Interviewer: The target is conjugal transfer protein TraJ from Alphaproteobacteria.

Target sequence: MTAPKRMLLKAYVKPELHKRITDHAKRTKLSASRVVERVLETGKLPDQSLDQAILHLLEINADQARLGNLLLKGINEASDGHLVRQMQTLLKDVRSTQGQIKAKVARLRP

Starting minibinder: MKISMEELRRKDAELKQEFRDLLMAFLSSSGSLSAEEQDEFTEKLVKILKKFFRVVLMITRQAEEQ

Designer: Every structure and binding outcome here is computed, not measured.

Interviewer: Is p.Ile59Thr, in the binder's second helix, a gain-of-affinity change?

Designer: No, predicted affinity falls. Ile59 rests against the target's Ala53 and Leu57, whereas the mutant has no reliable placement. A smaller, polar side chain probably suits that hydrophobic patch poorly.

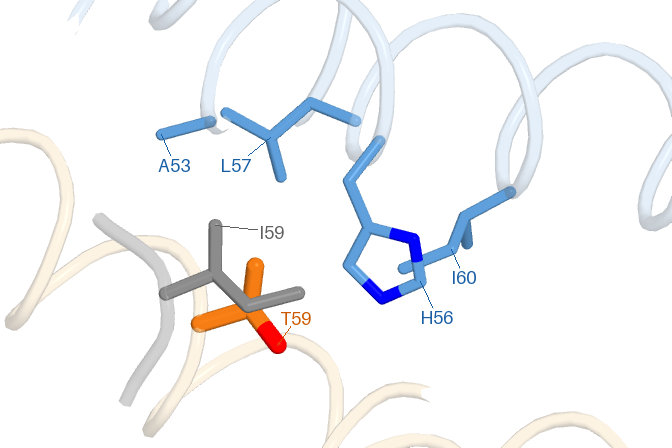
p.Ile59Thr beside target Ala53, His56, Leu57 and Ile60, with the old side chain gray, the new orange and target residues blue. In every panel, a dashed line is a polar contact in that particular model; a bond that most other predictions lack is treated as absent in the text.

Interviewer: Does p.Thr60Val, next door, improve recognition?

Designer: No, predicted recognition is about the same. Valine swaps a hydroxyl for a methyl, keeps threonine's contact with target Lys104 and adds Leu57. Binder Glu64 also gains a salt bridge to target Arg107, but the starting design remains the parent.

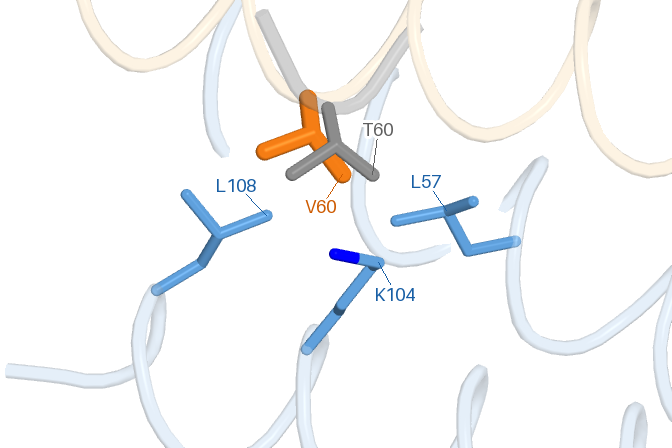
p.Thr60Val with target Leu57, Lys104 and Leu108.

Interviewer: Does the p.Lys16Leu mutant, in the first helix, outperform the parent?

Designer: No, modelled performance is on par. Lys16 forms a salt bridge with target Asp63. Leucine gives up the charge pairing but touches both Asp63 and Leu67, while binder Phe26 loses contacts and others appear elsewhere. The gains may offset the losses, and lysine stays.

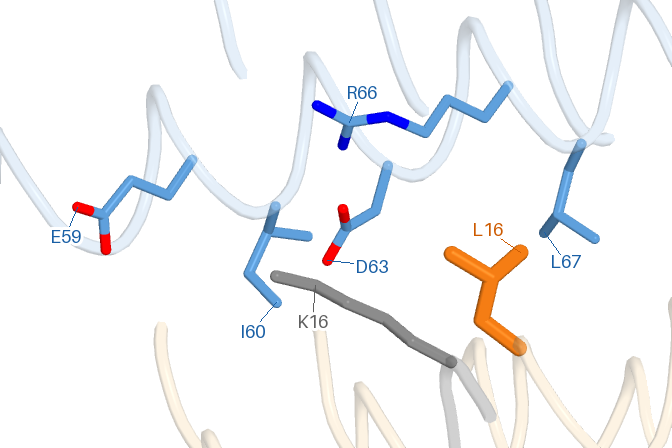
p.Lys16Leu with target Glu59, Ile60, Asp63, Arg66 and Leu67.

Interviewer: Does p.Ile59Leu raise affinity?

Designer: No, it lowers predicted affinity. Isoleucine's fit against target Ala53 and Leu57 gives way to an uncertain binding arrangement. Leucine is equally large and hydrophobic but branches farther from the backbone, so shape seems to matter.

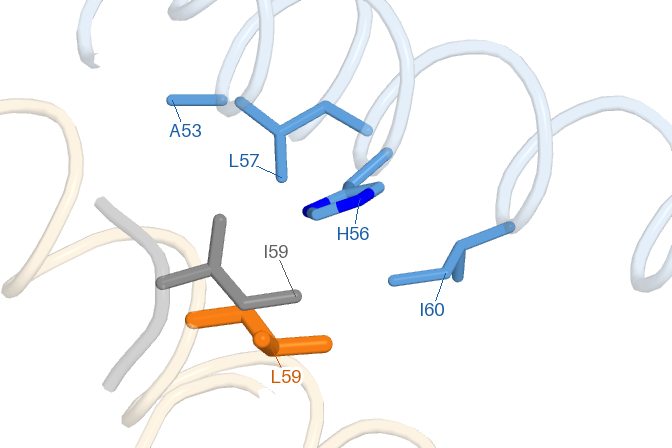
p.Ile59Leu near target Ala53, His56, Leu57 and Ile60.

Interviewer: Does p.Ile59Val give better recognition?

Designer: No, predicted recognition worsens, again without a dependable complex. Valine keeps isoleucine's branching but is a carbon shorter. Together, these mutants suggest that the target's Ala53 and Leu57 need both the reach and the shape of isoleucine.

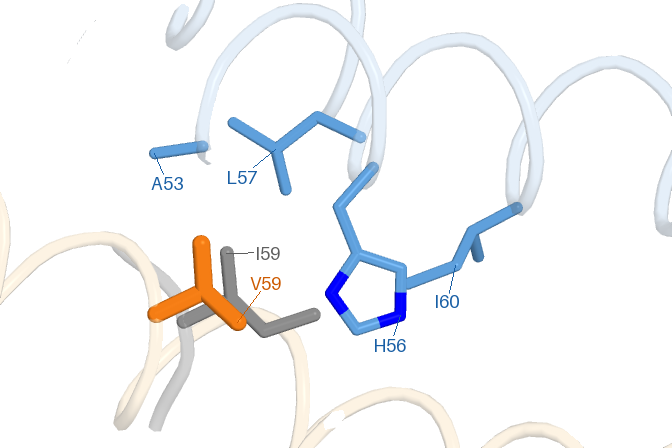
p.Ile59Val near target Ala53, His56, Leu57 and Ile60.

Interviewer: Is it fair to say that p.Met5Leu, early in the first helix, beats the parent?

Designer: Yes, by a wide predicted margin. Methionine lies against target Ala53 and His56, while leucine touches Gln52 and Ala53. A less flexible hydrophobic side chain may settle more readily here, though that small shift hardly explains the size of the gain. This mutant becomes the parent.

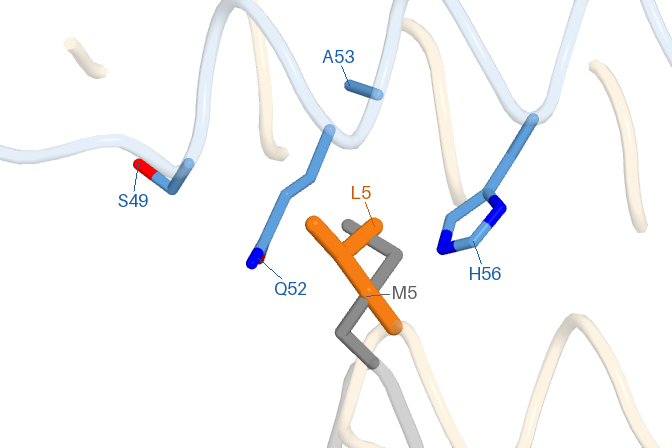
p.Met5Leu with target Ser49, Gln52, Ala53 and His56.

Interviewer: Is p.Phe26Tyr a gain-of-affinity change?

Designer: No, predicted affinity drops sharply. Phe26, in the first helix, nestles among the target's Gly74, Ala78, Leu83 and Met87, and the mutant cannot be placed with confidence. Tyrosine's hydroxyl probably crowds this nonpolar site or is buried without a partner.

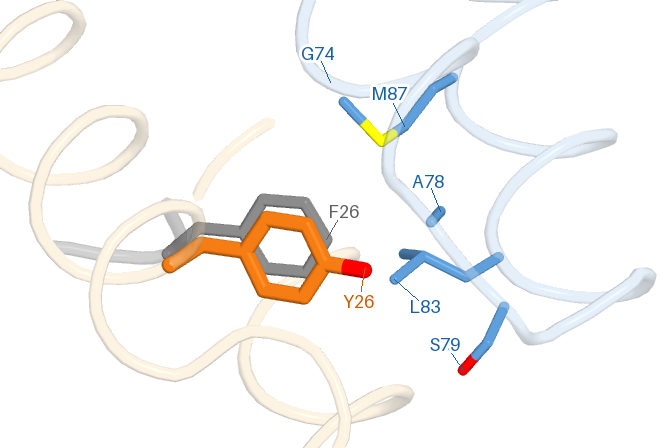
p.Phe26Tyr among target Gly74, Ala78, Ser79, Leu83 and Met87.

Interviewer: Does p.Met24Phe, on the same helix, improve recognition?

Designer: No, modelled recognition declines. Met24 touches target Leu70, but phenylalanine makes no consistent contact with the target. The rigid ring may be unable to follow methionine's flexible reach.

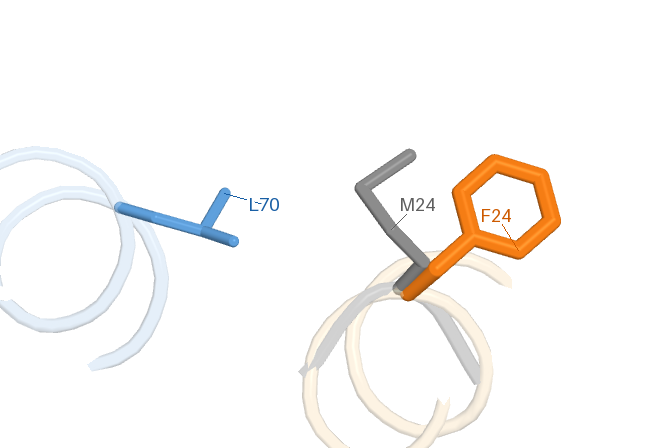
p.Met24Phe beside target Leu70.

Interviewer: Does p.Phe41Met, in the second helix, outperform the parent?

Designer: Yes, it is predicted to, and it becomes the new parent. Phe41 contacts target Leu83 and Met87, yet methionine has no lasting target contact. Instead, binder Leu23 reaches Met87 and binder Asp39 hydrogen-bonds to target His82 and Gln86, while binder Phe26 and Leu27 shed some contacts. Removing the ring may let the helices seat differently, making the benefit indirect.

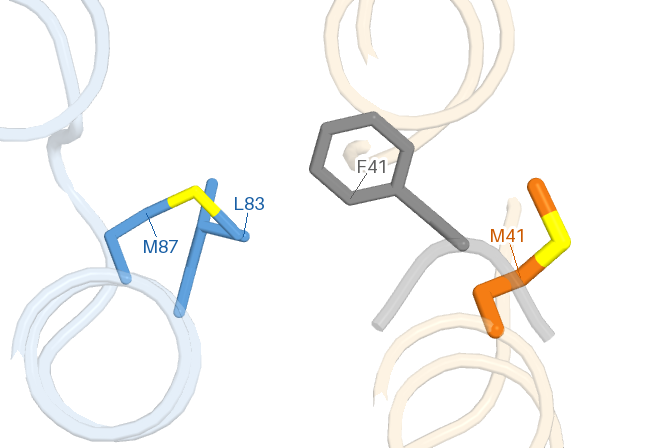
p.Phe41Met with target Leu83 and Met87.

Interviewer: Does p.Leu57Asn, farther along that helix, increase affinity?

Designer: No, predicted affinity is essentially unchanged. The binder's Leu57 only grazes target Lys104, whereas asparagine hydrogen-bonds to it. Binder Leu5 meanwhile loses target Ala53. A peripheral hydrogen bond competes with water and may be worth little, and the change is not kept.

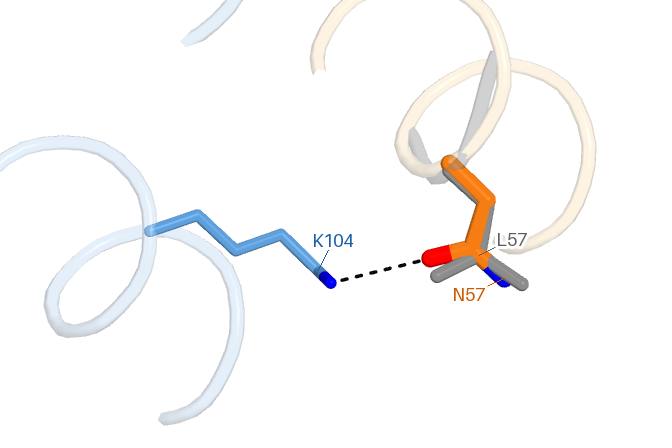
p.Leu57Asn beside target Lys104.

Interviewer: Does p.Phe19Tyr, in the first helix, confer better recognition?

Designer: No, predicted recognition is poorer. Either ring touches target Leu67, but in the mutant binder Phe52 loses Leu67, and binder Leu49 trades target Leu90 for Asp93. Despite new contacts elsewhere, the hydroxyl seems to disturb the hydrophobic middle of the interface.

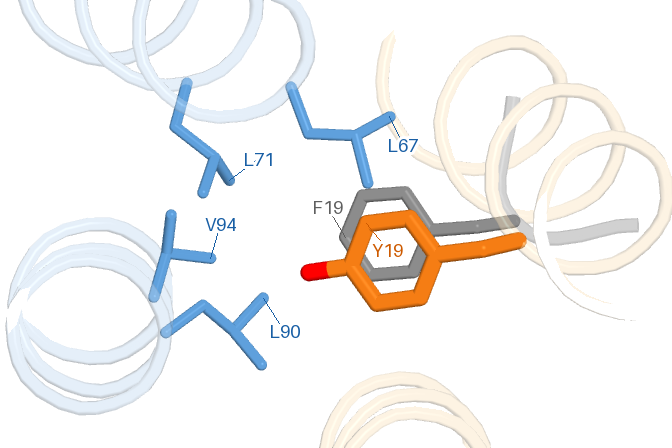
p.Phe19Tyr among target Leu67, Leu71, Leu90 and Val94.

Interviewer: Does the p.Arg9Leu mutant bind better than the parent?

Designer: No, it is predicted to bind far worse. Arg9, in the first helix, lies against target His56, and with leucine the binding arrangement becomes uncertain. Arginine's length and charged tip may suit this polar surface in a way that a short hydrophobic group cannot.

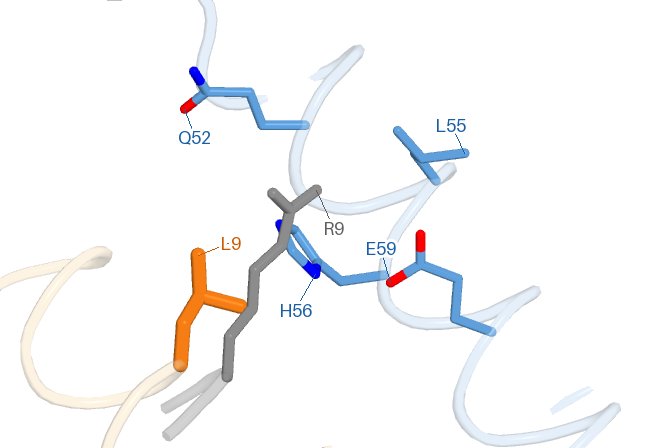
p.Arg9Leu with target Gln52, Leu55, His56 and Glu59.

Interviewer: Is p.Gln38His, early in the second helix, a gain-of-affinity change?

Designer: No, computed affinity falls steeply. Gln38 rests on target His82 in the parent, and the mutant yields no trustworthy complex. A stiff ring may fit less well than a flexible amide, but that contact alone does not explain so large a loss.

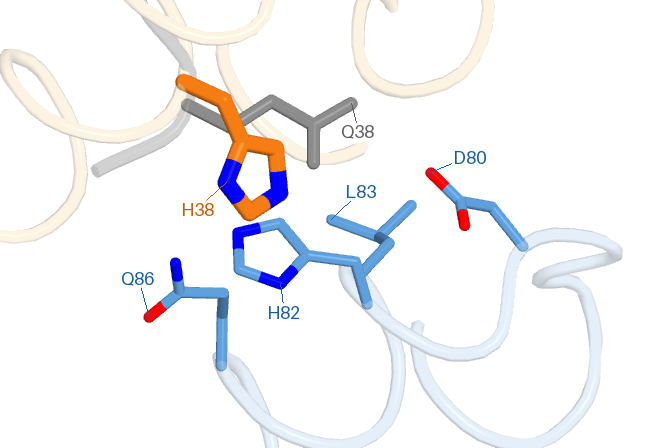
p.Gln38His laid onto the earlier design's pose, with target Asp80, His82, Leu83 and Gln86.

Interviewer: With Leu5 and Met41 now in the binder, does p.Ile59Leu improve recognition?

Designer: No, predicted recognition is much worse. In this parent Ile59 touches target His56 as well as Ala53 and Leu57, and leucine again leaves the placement unresolved. The apparent need for isoleucine's shape persists.

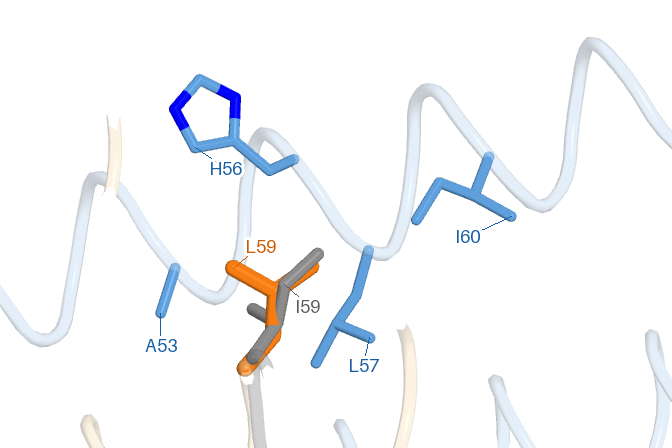
p.Ile59Leu in the current parent, with target Ala53, His56, Leu57 and Ile60.

Interviewer: Does p.Arg9Tyr outperform the parent?

Designer: No, it falls far short in the prediction. Tyrosine could in principle stack on target His56, where arginine sits, but no convincing complex emerges. Both replacements remove a long, flexible, positive side chain, so some combination of those properties probably matters.

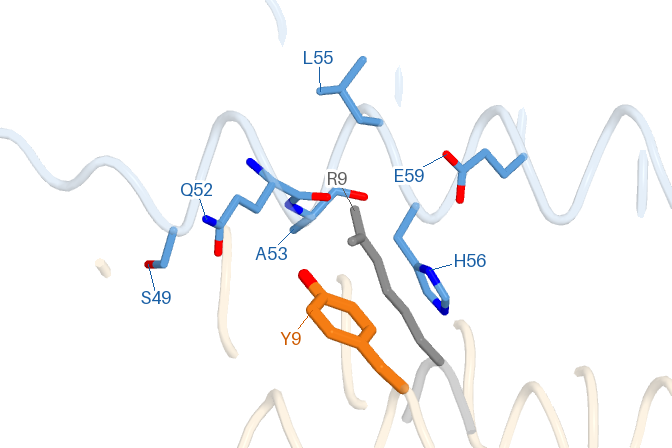
p.Arg9Tyr with target Ser49, Gln52, Ala53, Leu55, His56 and Glu59.

Interviewer: Does p.Gln66Ala, at the binder's tail, raise affinity?

Designer: No, expected affinity stays about level. Gln66 has no persistent target contact in this parent, while alanine touches target Leu50. A small contact at a probably mobile chain end seems to add little, so glutamine stays.

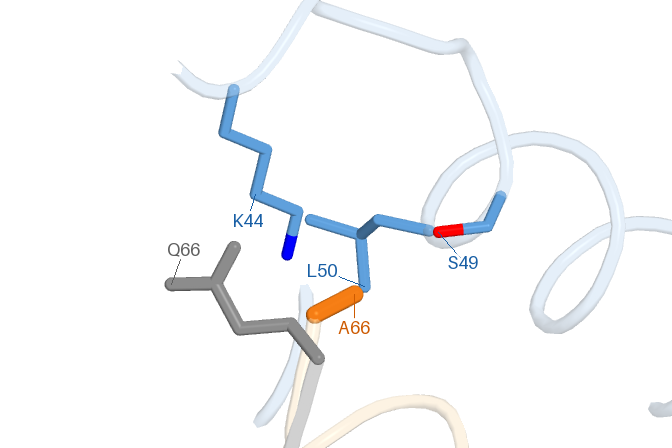
p.Gln66Ala with target Lys44, Ser49 and Leu50.

Interviewer: Does p.Asp12Asn, in the first helix, improve recognition?

Designer: Yes, predicted recognition improves, and the change is kept. Asp12 touches target Ile60 but sits close to the target's Asp63, which is also negative. Asparagine keeps the Ile60 contact and hydrogen-bonds to Asp63. Turning repulsion into attraction at nearly the same size likely explains the gain, even though binder Ile59 loses target His56.

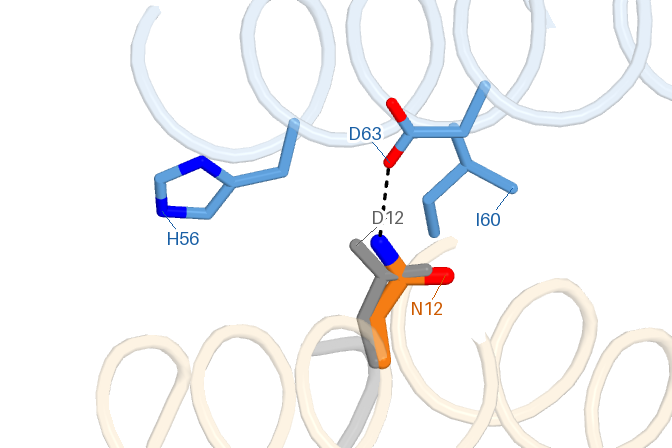
p.Asp12Asn with target His56, Ile60 and Asp63.

Interviewer: Which design is best overall?

Designer: The one combining p.Met5Leu, p.Phe41Met and p.Asp12Asn. It is predicted to bind far better than the starting design, with a confidently modelled interface.

Final sequence: MKISLEELRRKNAELKQEFRDLLMAFLSSSGSLSAEEQDEMTEKLVKILKKFFRVVLMITRQAEEQ

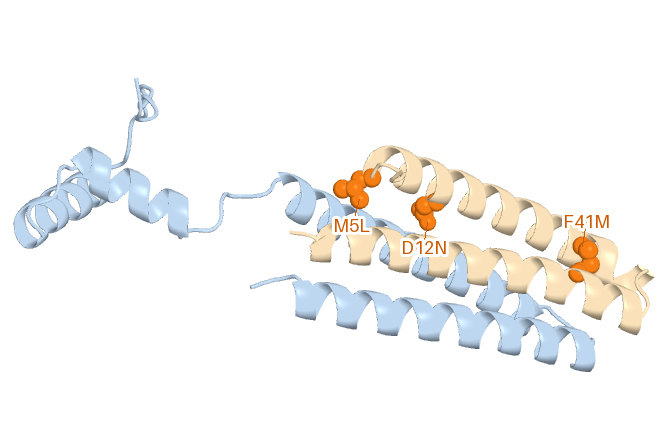
The final complex, with the target pale blue, the binder pale orange and side chains that differ from the start as orange spheres.

Interviewer: What does this target want from a binder?

Designer: The predictions favor a hydrophobic face spread over two helices. Binder Leu5 and Ile59 cover the area around target Ala53, Phe19 and Phe52 meet target Leu67, and Phe26 meets target Leu83 and Met87. Binder Leu23, Leu45, Leu49 and Val56 fill out that face, although no mutant tests them. Flexible methionine is preferred to phenylalanine at binder positions 24 and 41.

Around that face, the predictions favor matched polar groups: binder Arg9 at target His56, Asn12 and Lys16 at target Asp63, and Gln38 and Asp39 at target His82. Of these, Lys16 can give way to leucine at little apparent cost.

They argue against adding hydroxyls to the binder's Phe19 or Phe26, shortening or reshaping its Ile59, replacing its Arg9 with leucine or tyrosine or its Gln38 with histidine, and placing a negative charge beside the target's Asp63. Extra contacts from binder positions 57, 60 and 66 bring no clear predicted benefit.